Student: The target is a lactococcin 972 family bacteriocin from Actinomycetes: MDGTVVGGWSEDGGYFSDPSATAVSEEIMPAAATGTPRHTGKAEYTIINGTSHKRAHGWTTWTGVLHYTHARLEHYWPHSGVIASSGRRWGKGGTEAYTRWVAYNPNKPSNGNGKARTYYGK

The starting nanobody, numbered sequentially, is: QVQLQESGGGLVQAGGSLRLSCAASGNILSINSMGWYRQAPGKERELVAGISSGGSTNYADSVKGRFTISRDNAKNTVYLQMNSLKPEDTAVYYCAVEVTLRDTPGESENYWGQGTQVTVSS

Structure prediction before any mutation:
């Protein structure tokens, strides 16, 4: 099963989620399967050999639900595609995903280093 | 999938104004970026204006000061206010959006409208 994106975070727009996927009728969720996902995403920065580097990093907890976290550095729109990806990291407790460090120019963040985005789903 | 409904094109005299609209609908979890491209006969398609989910804008040099992009996140709609139109603005204008879909294995994808004709007469 490939899983379906339920929500995420983007460094330029903040958090987003599917209200219908997180909506809960009080009668339809078993106690063992119920849980509100909690997701954190961030862009992280460091210096490696004098050069600024960036990665995307995400964490999700979703009690009782098999889920994933996925971190990516994506091209800034209008370009498309992926500069770096953690892949989907599946688990039932907490999941964590981060990309490799990618060099970037802090004065021109759209110049080839990518927009940090994180996703979670089930 | 995603449907883009464009409107607001037409024939206008030089110096005049038009406002383009593009509403996105479909199986959309979130819209990350929206914008407009244009293509004149015999020329390559070029970016006119873009706007991120956080409200950051960018414009082609040829339209700065004359065109204003804006978005209404509640309606998933992007607008392009085009003032002081010139004959060289004559083109087919395409709405473009970067979205995260609920149902695809990809985390974000770009969609294009069918285009709307803008003709500026001298």
């Amino acid at each position: 099963m490939d899983g379906t994106v339920v929500g995420g975070w983007s460094e330029d727009g903040g958090y987003f989620s599917d209200p219908s996927a997180t909506a809960v009728s009080e009668e339809i969720m078993p106690a063992a399967a119920t849980g509100t996902p909690r997701h954190t995403g961030k862009a992280e920065y460091t210096i490696i050999n004098g050069t600024s580097h960036k990665r995307a990093h995400g964490w999700t907890t979703w009690t009782g639900v098999l889920h994933y976290t996925h971190a990516r550095l994506e091209h800034y729109w209008p370009h498309s595609g992926v500069i770096a990806s953690s892949g989907r990291r599946w688990g039932k407790g907490g999941t964590e995903a981060y990309t490799r460090w990618v060099a970037y120019n802090p004065n021109k963040p759209s110049n080839g280093n990518g927009k940090a985005r994180t996703y979670y789903g089930k | 999938q995603v449907q883009l409904q464009e409107s607001g094109g037409g024939l206008v005299q030089a110096g005049g104004s038009l406002r383009l609209s593009c509403a996105a609908s479909g199986n959309i979890l979130s819209i990350n970026s929206m914008g407009w491209y244009r293509q004149a006969p015999g020329k390559e398609r070029e970016l006119v204006a873009g706007i991120s989910s956080g409200g950051s804008t960018n414009y082609a040099d040829s339209v700065k000061g004359r065109f204003t992009i804006s978005r209404d996140n509640a309606k998933n709609t992007v607008y392009l206010q085009m003032n002081s139109l010139k004959p060289e603005d004559t083109a087919v204008y395409y709405c473009a959006v970067e979205v995260t879909l609920r149902d695809t294995p990809g985390e974000s994808e770009n969609y294009w409208g069918q285009g709307t004709q803008v003709t500026v007469s001298s």

Tutor: Every structure and binding outcome here is computed, not measured.

Student: Would you expect L29→Y + G35→T + L101→I to loosen the binder's hold? In CDR1, L29 rests against target V5, V6, F16, S17 and D18, while G35 grazes target W77. CDR3's L101 grazes target V5.

Tutor: Yes, the predicted hold loosens. No reliable complex emerges, and no single substitution can be blamed.

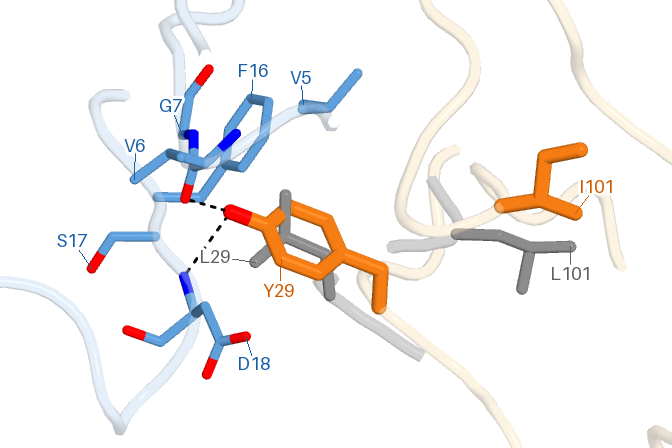
L29→Y and L101→I near target V5, V6 and F16, with old side chains gray, new ones orange and target residues blue. In every panel, a dashed line is a polar contact in that particular model; a bond that most other predictions lack is treated as absent in the text.

Student: If we introduce only L29→R at that same patch, should we expect improvement?

Tutor: No, expect a decline. The binding mode becomes uncertain; a long, charged side chain probably suits the greasy valines and phenylalanine poorly.

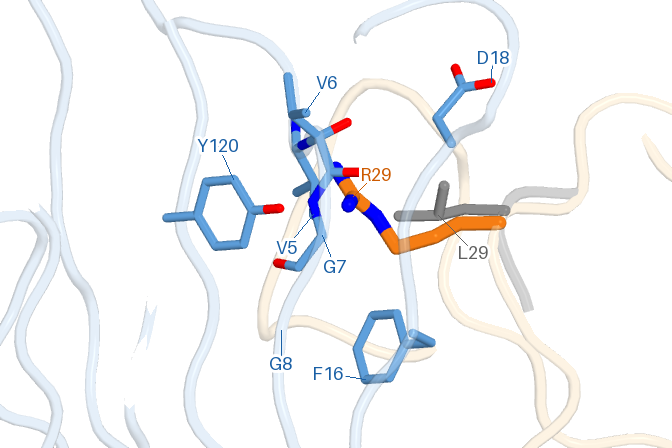
L29→R overlaid on the parent pose, near target V5, V6 and F16.

Student: In CDR3, T100 touches target V5 and Y119 and hydrogen-bonds to R117, while P105's backbone bonds to target R88. If I introduce L29→F + T100→I + P105→G, does binding go down?

Tutor: Yes, predicted binding drops, with no dependable placement. Added bulk or a floppier loop could be responsible.

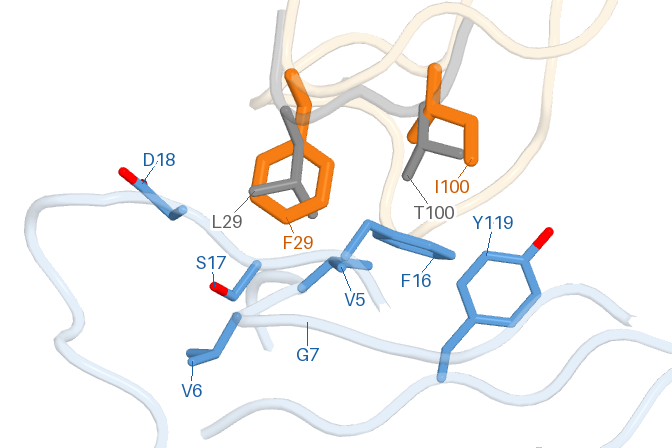
L29→F and T100→I near target V5, F16 and Y119.

Student: CDR1's N32 lies against target R117 and hydrogen-bonds to it. Does N32→K compromise recognition?

Tutor: Yes, predicted recognition suffers. The geometry is unresolved, but lysine beside arginine plausibly brings repulsion.

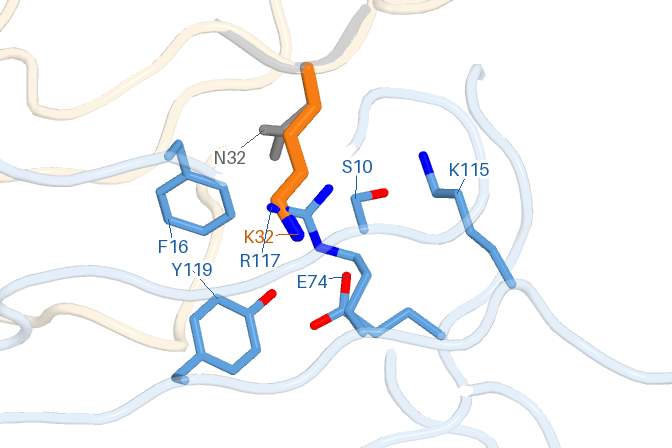
N32→K overlaid on the parent pose, near target K115 and R117.

Student: Would you expect T100→V alone, at the site touching target V5, R117 and Y119, to loosen the hold?

Tutor: No, the predicted hold tightens, and this mutant becomes the parent sequence. Valine packs against target V5 and F16, giving up the R117 bond and Y119 contact. Binder L29 also leaves target S17, and binder E107 stops packing against H70. Swapping hydroxyl for methyl at nearly constant size probably suits this hydrophobic patch.

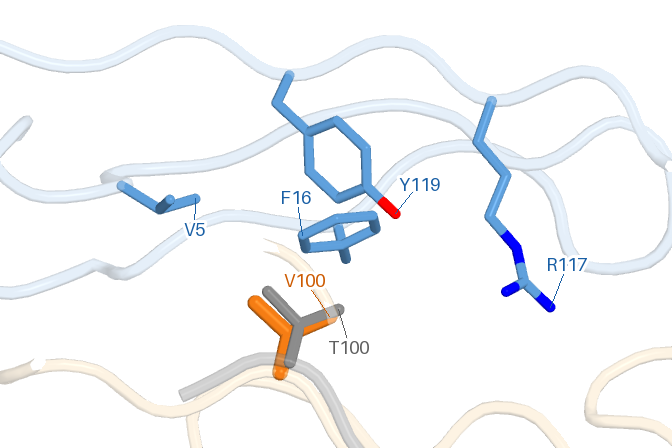
T100→V near target V5, F16, R117 and Y119.

Student: CDR2's S53 only brushes target D12 and G13. Should we expect S53→Y to improve the binder?

Tutor: No, expect a steep decline. The model cannot place the binder convincingly, perhaps because a ring lacks room beside this target turn.

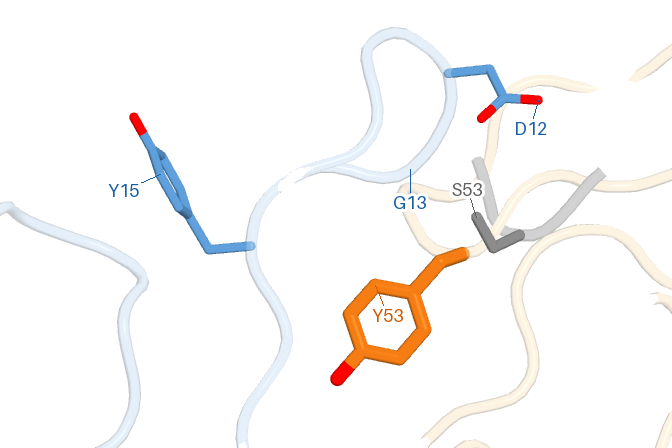
S53→Y near target D12, G13 and Y15.

Student: V100 now sits against target V5 and F16. If I introduce V100→Y, does binding go down?

Tutor: Yes, predicted binding drops sharply, with no trustworthy arrangement. A site suited to valine is probably too tight for tyrosine.

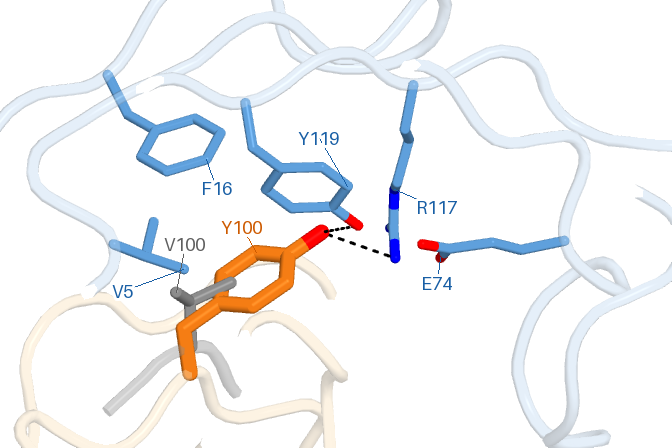
V100→Y near target V5, F16 and Y119.

Student: Does S53→L + A96→L + E107→V compromise recognition? S53 brushes the target turn, and CDR3's A96 touches target W77. E107 packs against target V5 and Y119, hydrogen-bonds to H70 and forms salt bridges with R72 and R88.

Tutor: Yes, severely in the prediction, leaving the complex ill-defined. Valine cannot make those polar bonds, though either leucine may contribute too.

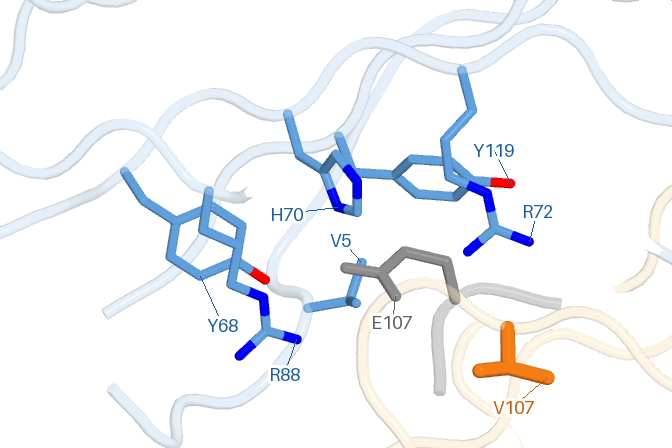
E107→V near target H70, R72 and R88.

Student: CDR1's S30 touches target F16. In CDR3, E109 has no stable partner and N110 skims target W77 through S80. Would you expect S30→R + E109→R + N110→T to loosen the hold?

Tutor: No, the predicted hold tightens greatly, making this the new parent sequence. R30 keeps the F16 contact and bonds to target G13's backbone, while R109 just grazes S80. T110 packs against target P78 and bonds to its backbone, and its own backbone bonds to S80.

Elsewhere, binder A96 gains a backbone bond to target W77, V100 reaches Y119 and R102 packs against D18. Binder L47 and S52 lose contact with P78 and D12, respectively. The added hydrogen bonds may anchor both loops, but the three substitutions share the credit.

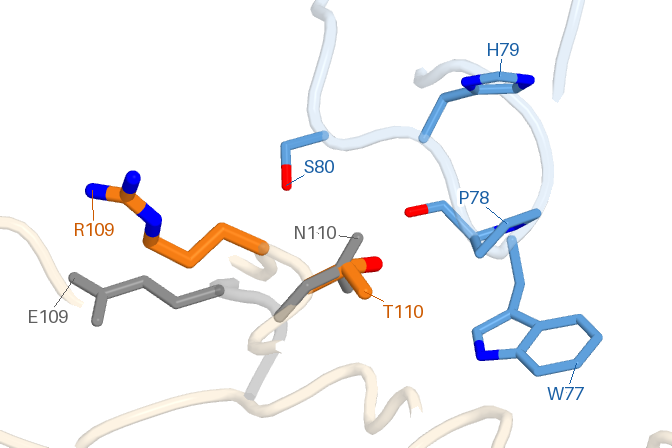
N110→T and E109→R near target W77, P78 and S80.

Student: CDR3's E98 touches target W77 and pairs with R117, but lies near acidic D12 and E74. If we introduce E98→H, should we expect improvement?

Tutor: No, expect a large decline, with no clear docking arrangement. Losing the salt bridge probably outweighs any relief from repulsion.

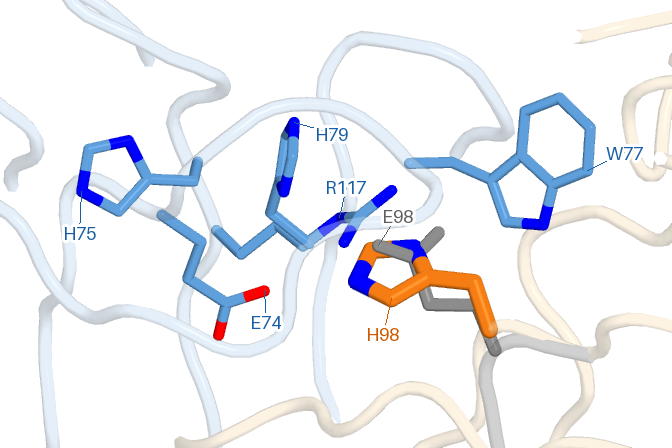
E98→H overlaid on the parent pose, near target E74, W77 and R117.

Student: R30 contacts target G13 and F16, S53 brushes the turn, and CDR3's R102 forms a salt bridge with target D18. If I introduce R30→E + S53→F + R102→W, does binding go down?

Tutor: Yes, predicted binding falls steeply, and the placement is unreliable. Removing two interacting arginines may matter, as may another ring at 53.

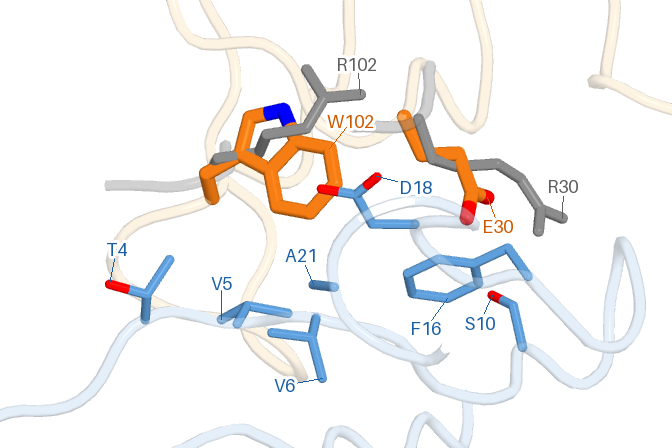
R30→E and R102→W overlaid on the parent pose, near target F16 and D18.

Student: Does R30→S + E98→N + T104→R compromise recognition? R30 and E98 bond to target G13 and R117, respectively; CDR3's T104 touches target D2 and bonds to G3's backbone.

Tutor: Yes, predicted recognition is badly compromised. S30 retains only F16, and N98 scarcely reaches R117. R104 trades the G3 bond for a salt bridge with D2, and binder S108 gains a bond to target E74. These gains apparently cannot cover the losses.

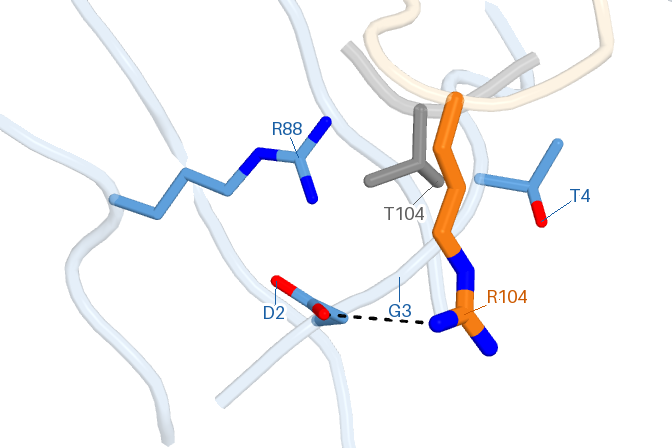
T104→R near target D2 and G3.

Student: E107 currently packs against target V5, H70, R72 and Y119, bonding to H70 and pairing with R88. Would you expect E107→Y to loosen the hold?

Tutor: Yes, the predicted hold loosens greatly, and no credible complex forms. This arginine-lined site probably wants a negative charge.

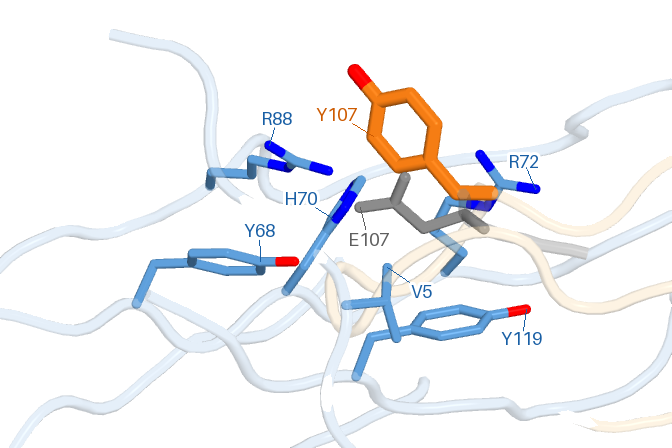
E107→Y overlaid on the parent pose, near target H70, R72 and R88.

Student: R102 pairs with target D18, E107 with R88, and binder G106 skims target V5 and R88. Should we expect improvement from R102→Y + G106→F + E107→R?

Tutor: No, expect a major decline. The structure is uncertain, but neither salt bridge can survive, and phenylalanine may strain the loop.

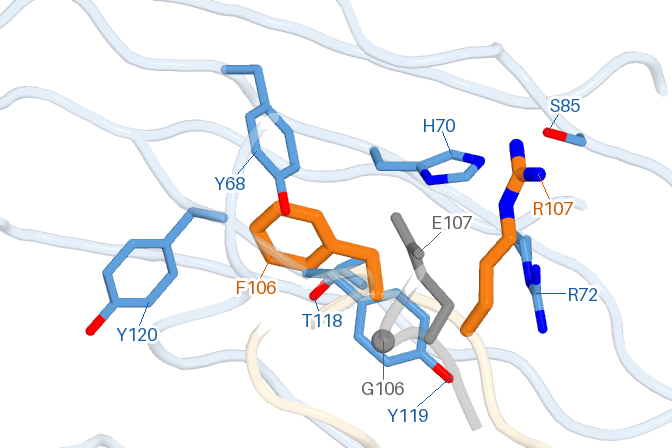
G106→F and E107→R overlaid on the parent pose, near target H70, R72 and Y119.

Student: T110 bonds to target P78 and S80. If I introduce T110→Y, does binding go down?

Tutor: Yes, predicted binding drops heavily. Tyrosine packs against target W77 and S80 but loses both hydrogen bonds, and binder A96 loses its bond to W77. Framework Y37 and L47 gain contacts with target P78, and binder E98 pairs with K115, evidently without compensating. The ring probably disturbs the close fit along this target loop.

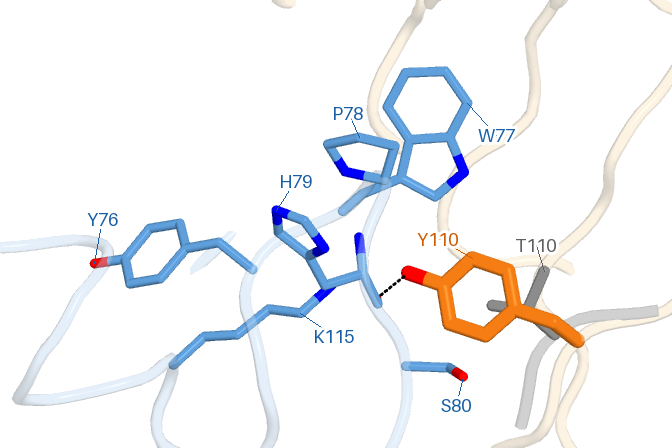
T110→Y near target W77, P78 and S80.

Student: Does L29→M + D103→Y + R109→K compromise recognition? L29 contacts target V5, V6, F16 and D18; CDR3's D103 skims target G3 through V5, and R109 skims S80.

Tutor: Yes, predicted recognition falls markedly. M29 misses V6, neither Y103 nor K109 finds a lasting partner, and binder R102 stops packing against D18. These modest changes don't fully explain so large a drop.

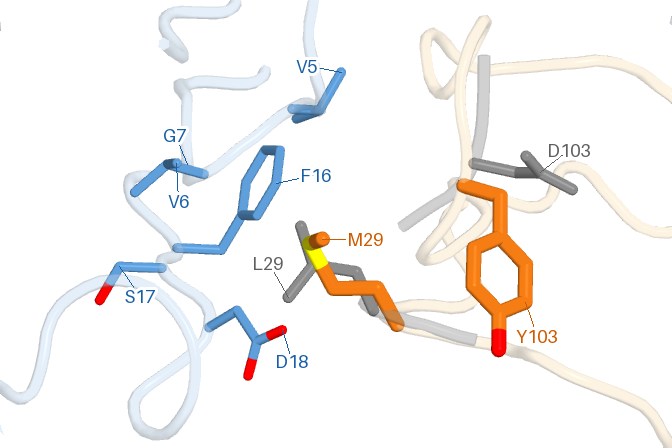
L29→M and D103→Y near target V5, V6, F16 and D18.

Student: Would you expect R30→G + S53→T + E107→R to loosen the hold? R30 engages target G13 and F16, S53 brushes D12 and G13, and E107 bonds to H70 and R88.

Tutor: Yes, the predicted hold is far looser. T53 packs against G13, but G30 has no steady contact and R107 only grazes R72. Binder S108 also loses its backbone bond to R72. Charge reversal at 107 is a likely contributor, though it isn't isolated.

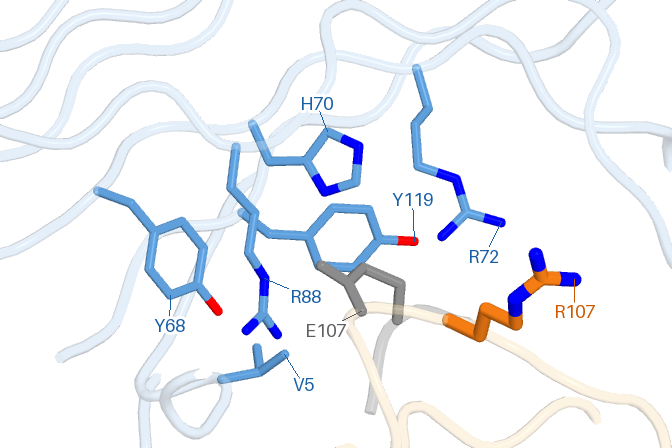
E107→R near target H70, R72 and R88.

Student: Besides its polar bonds, E107 packs against target V5 and Y119. If we introduce E107→L, should we expect improvement?

Tutor: No, expect a sharp decline. Leucine merely brushes target R72. Binder L29, V100 and T104 also lose contacts with target V6, F16 and G3, respectively. This suggests glutamate's bonds help seat the wider interface.

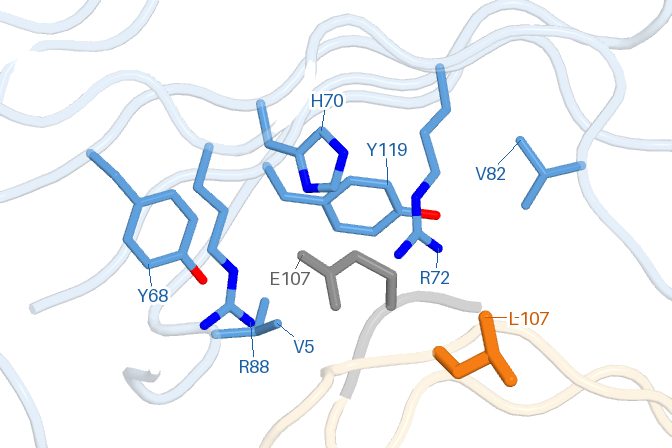
E107→L near target H70, R72, R88 and Y119.

Student: Which design is best overall?

Tutor: The one carrying S30→R + T100→V + E109→R + N110→T, with a confidently modelled interface and far better predicted binding than the start: QVQLQESGGGLVQAGGSLRLSCAASGNILRINSMGWYRQAPGKERELVAGISSGGSTNYADSVKGRFTISRDNAKNTVYLQMNSLKPEDTAVYYCAVEVVLRDTPGESRTYWGQGTQVTVSS

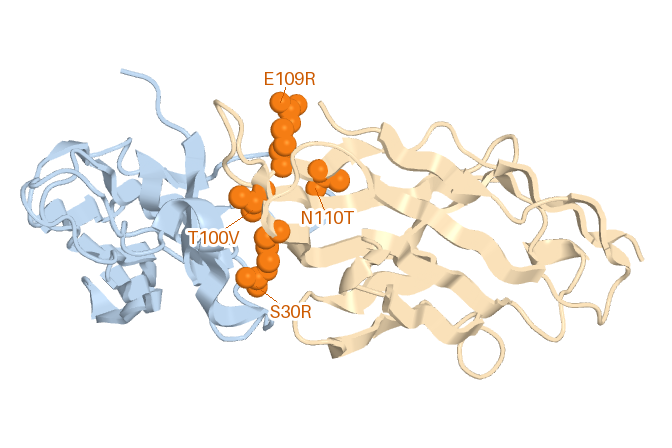
The final complex, with the target pale blue, the binder pale orange and substituted side chains as orange spheres.

Student: What does this target want from a binder?

Tutor: The predictions favor compact hydrophobic side chains, L29 and V100, against target V5 and F16. They favor glutamate at 107 beside target H70, R72 and R88, and at 98 beside R117. Threonine at 110 suits the target loop around W77 and P78, which binder S33, Y37, L47, A96 and W112 also contact. Arginines at 30 and 102 reach target G13 and D18, though neither is tested alone.

The predictions disfavor tyrosine at 53, 100 and 110, positive charge at 29 and 32, and giving up either glutamate.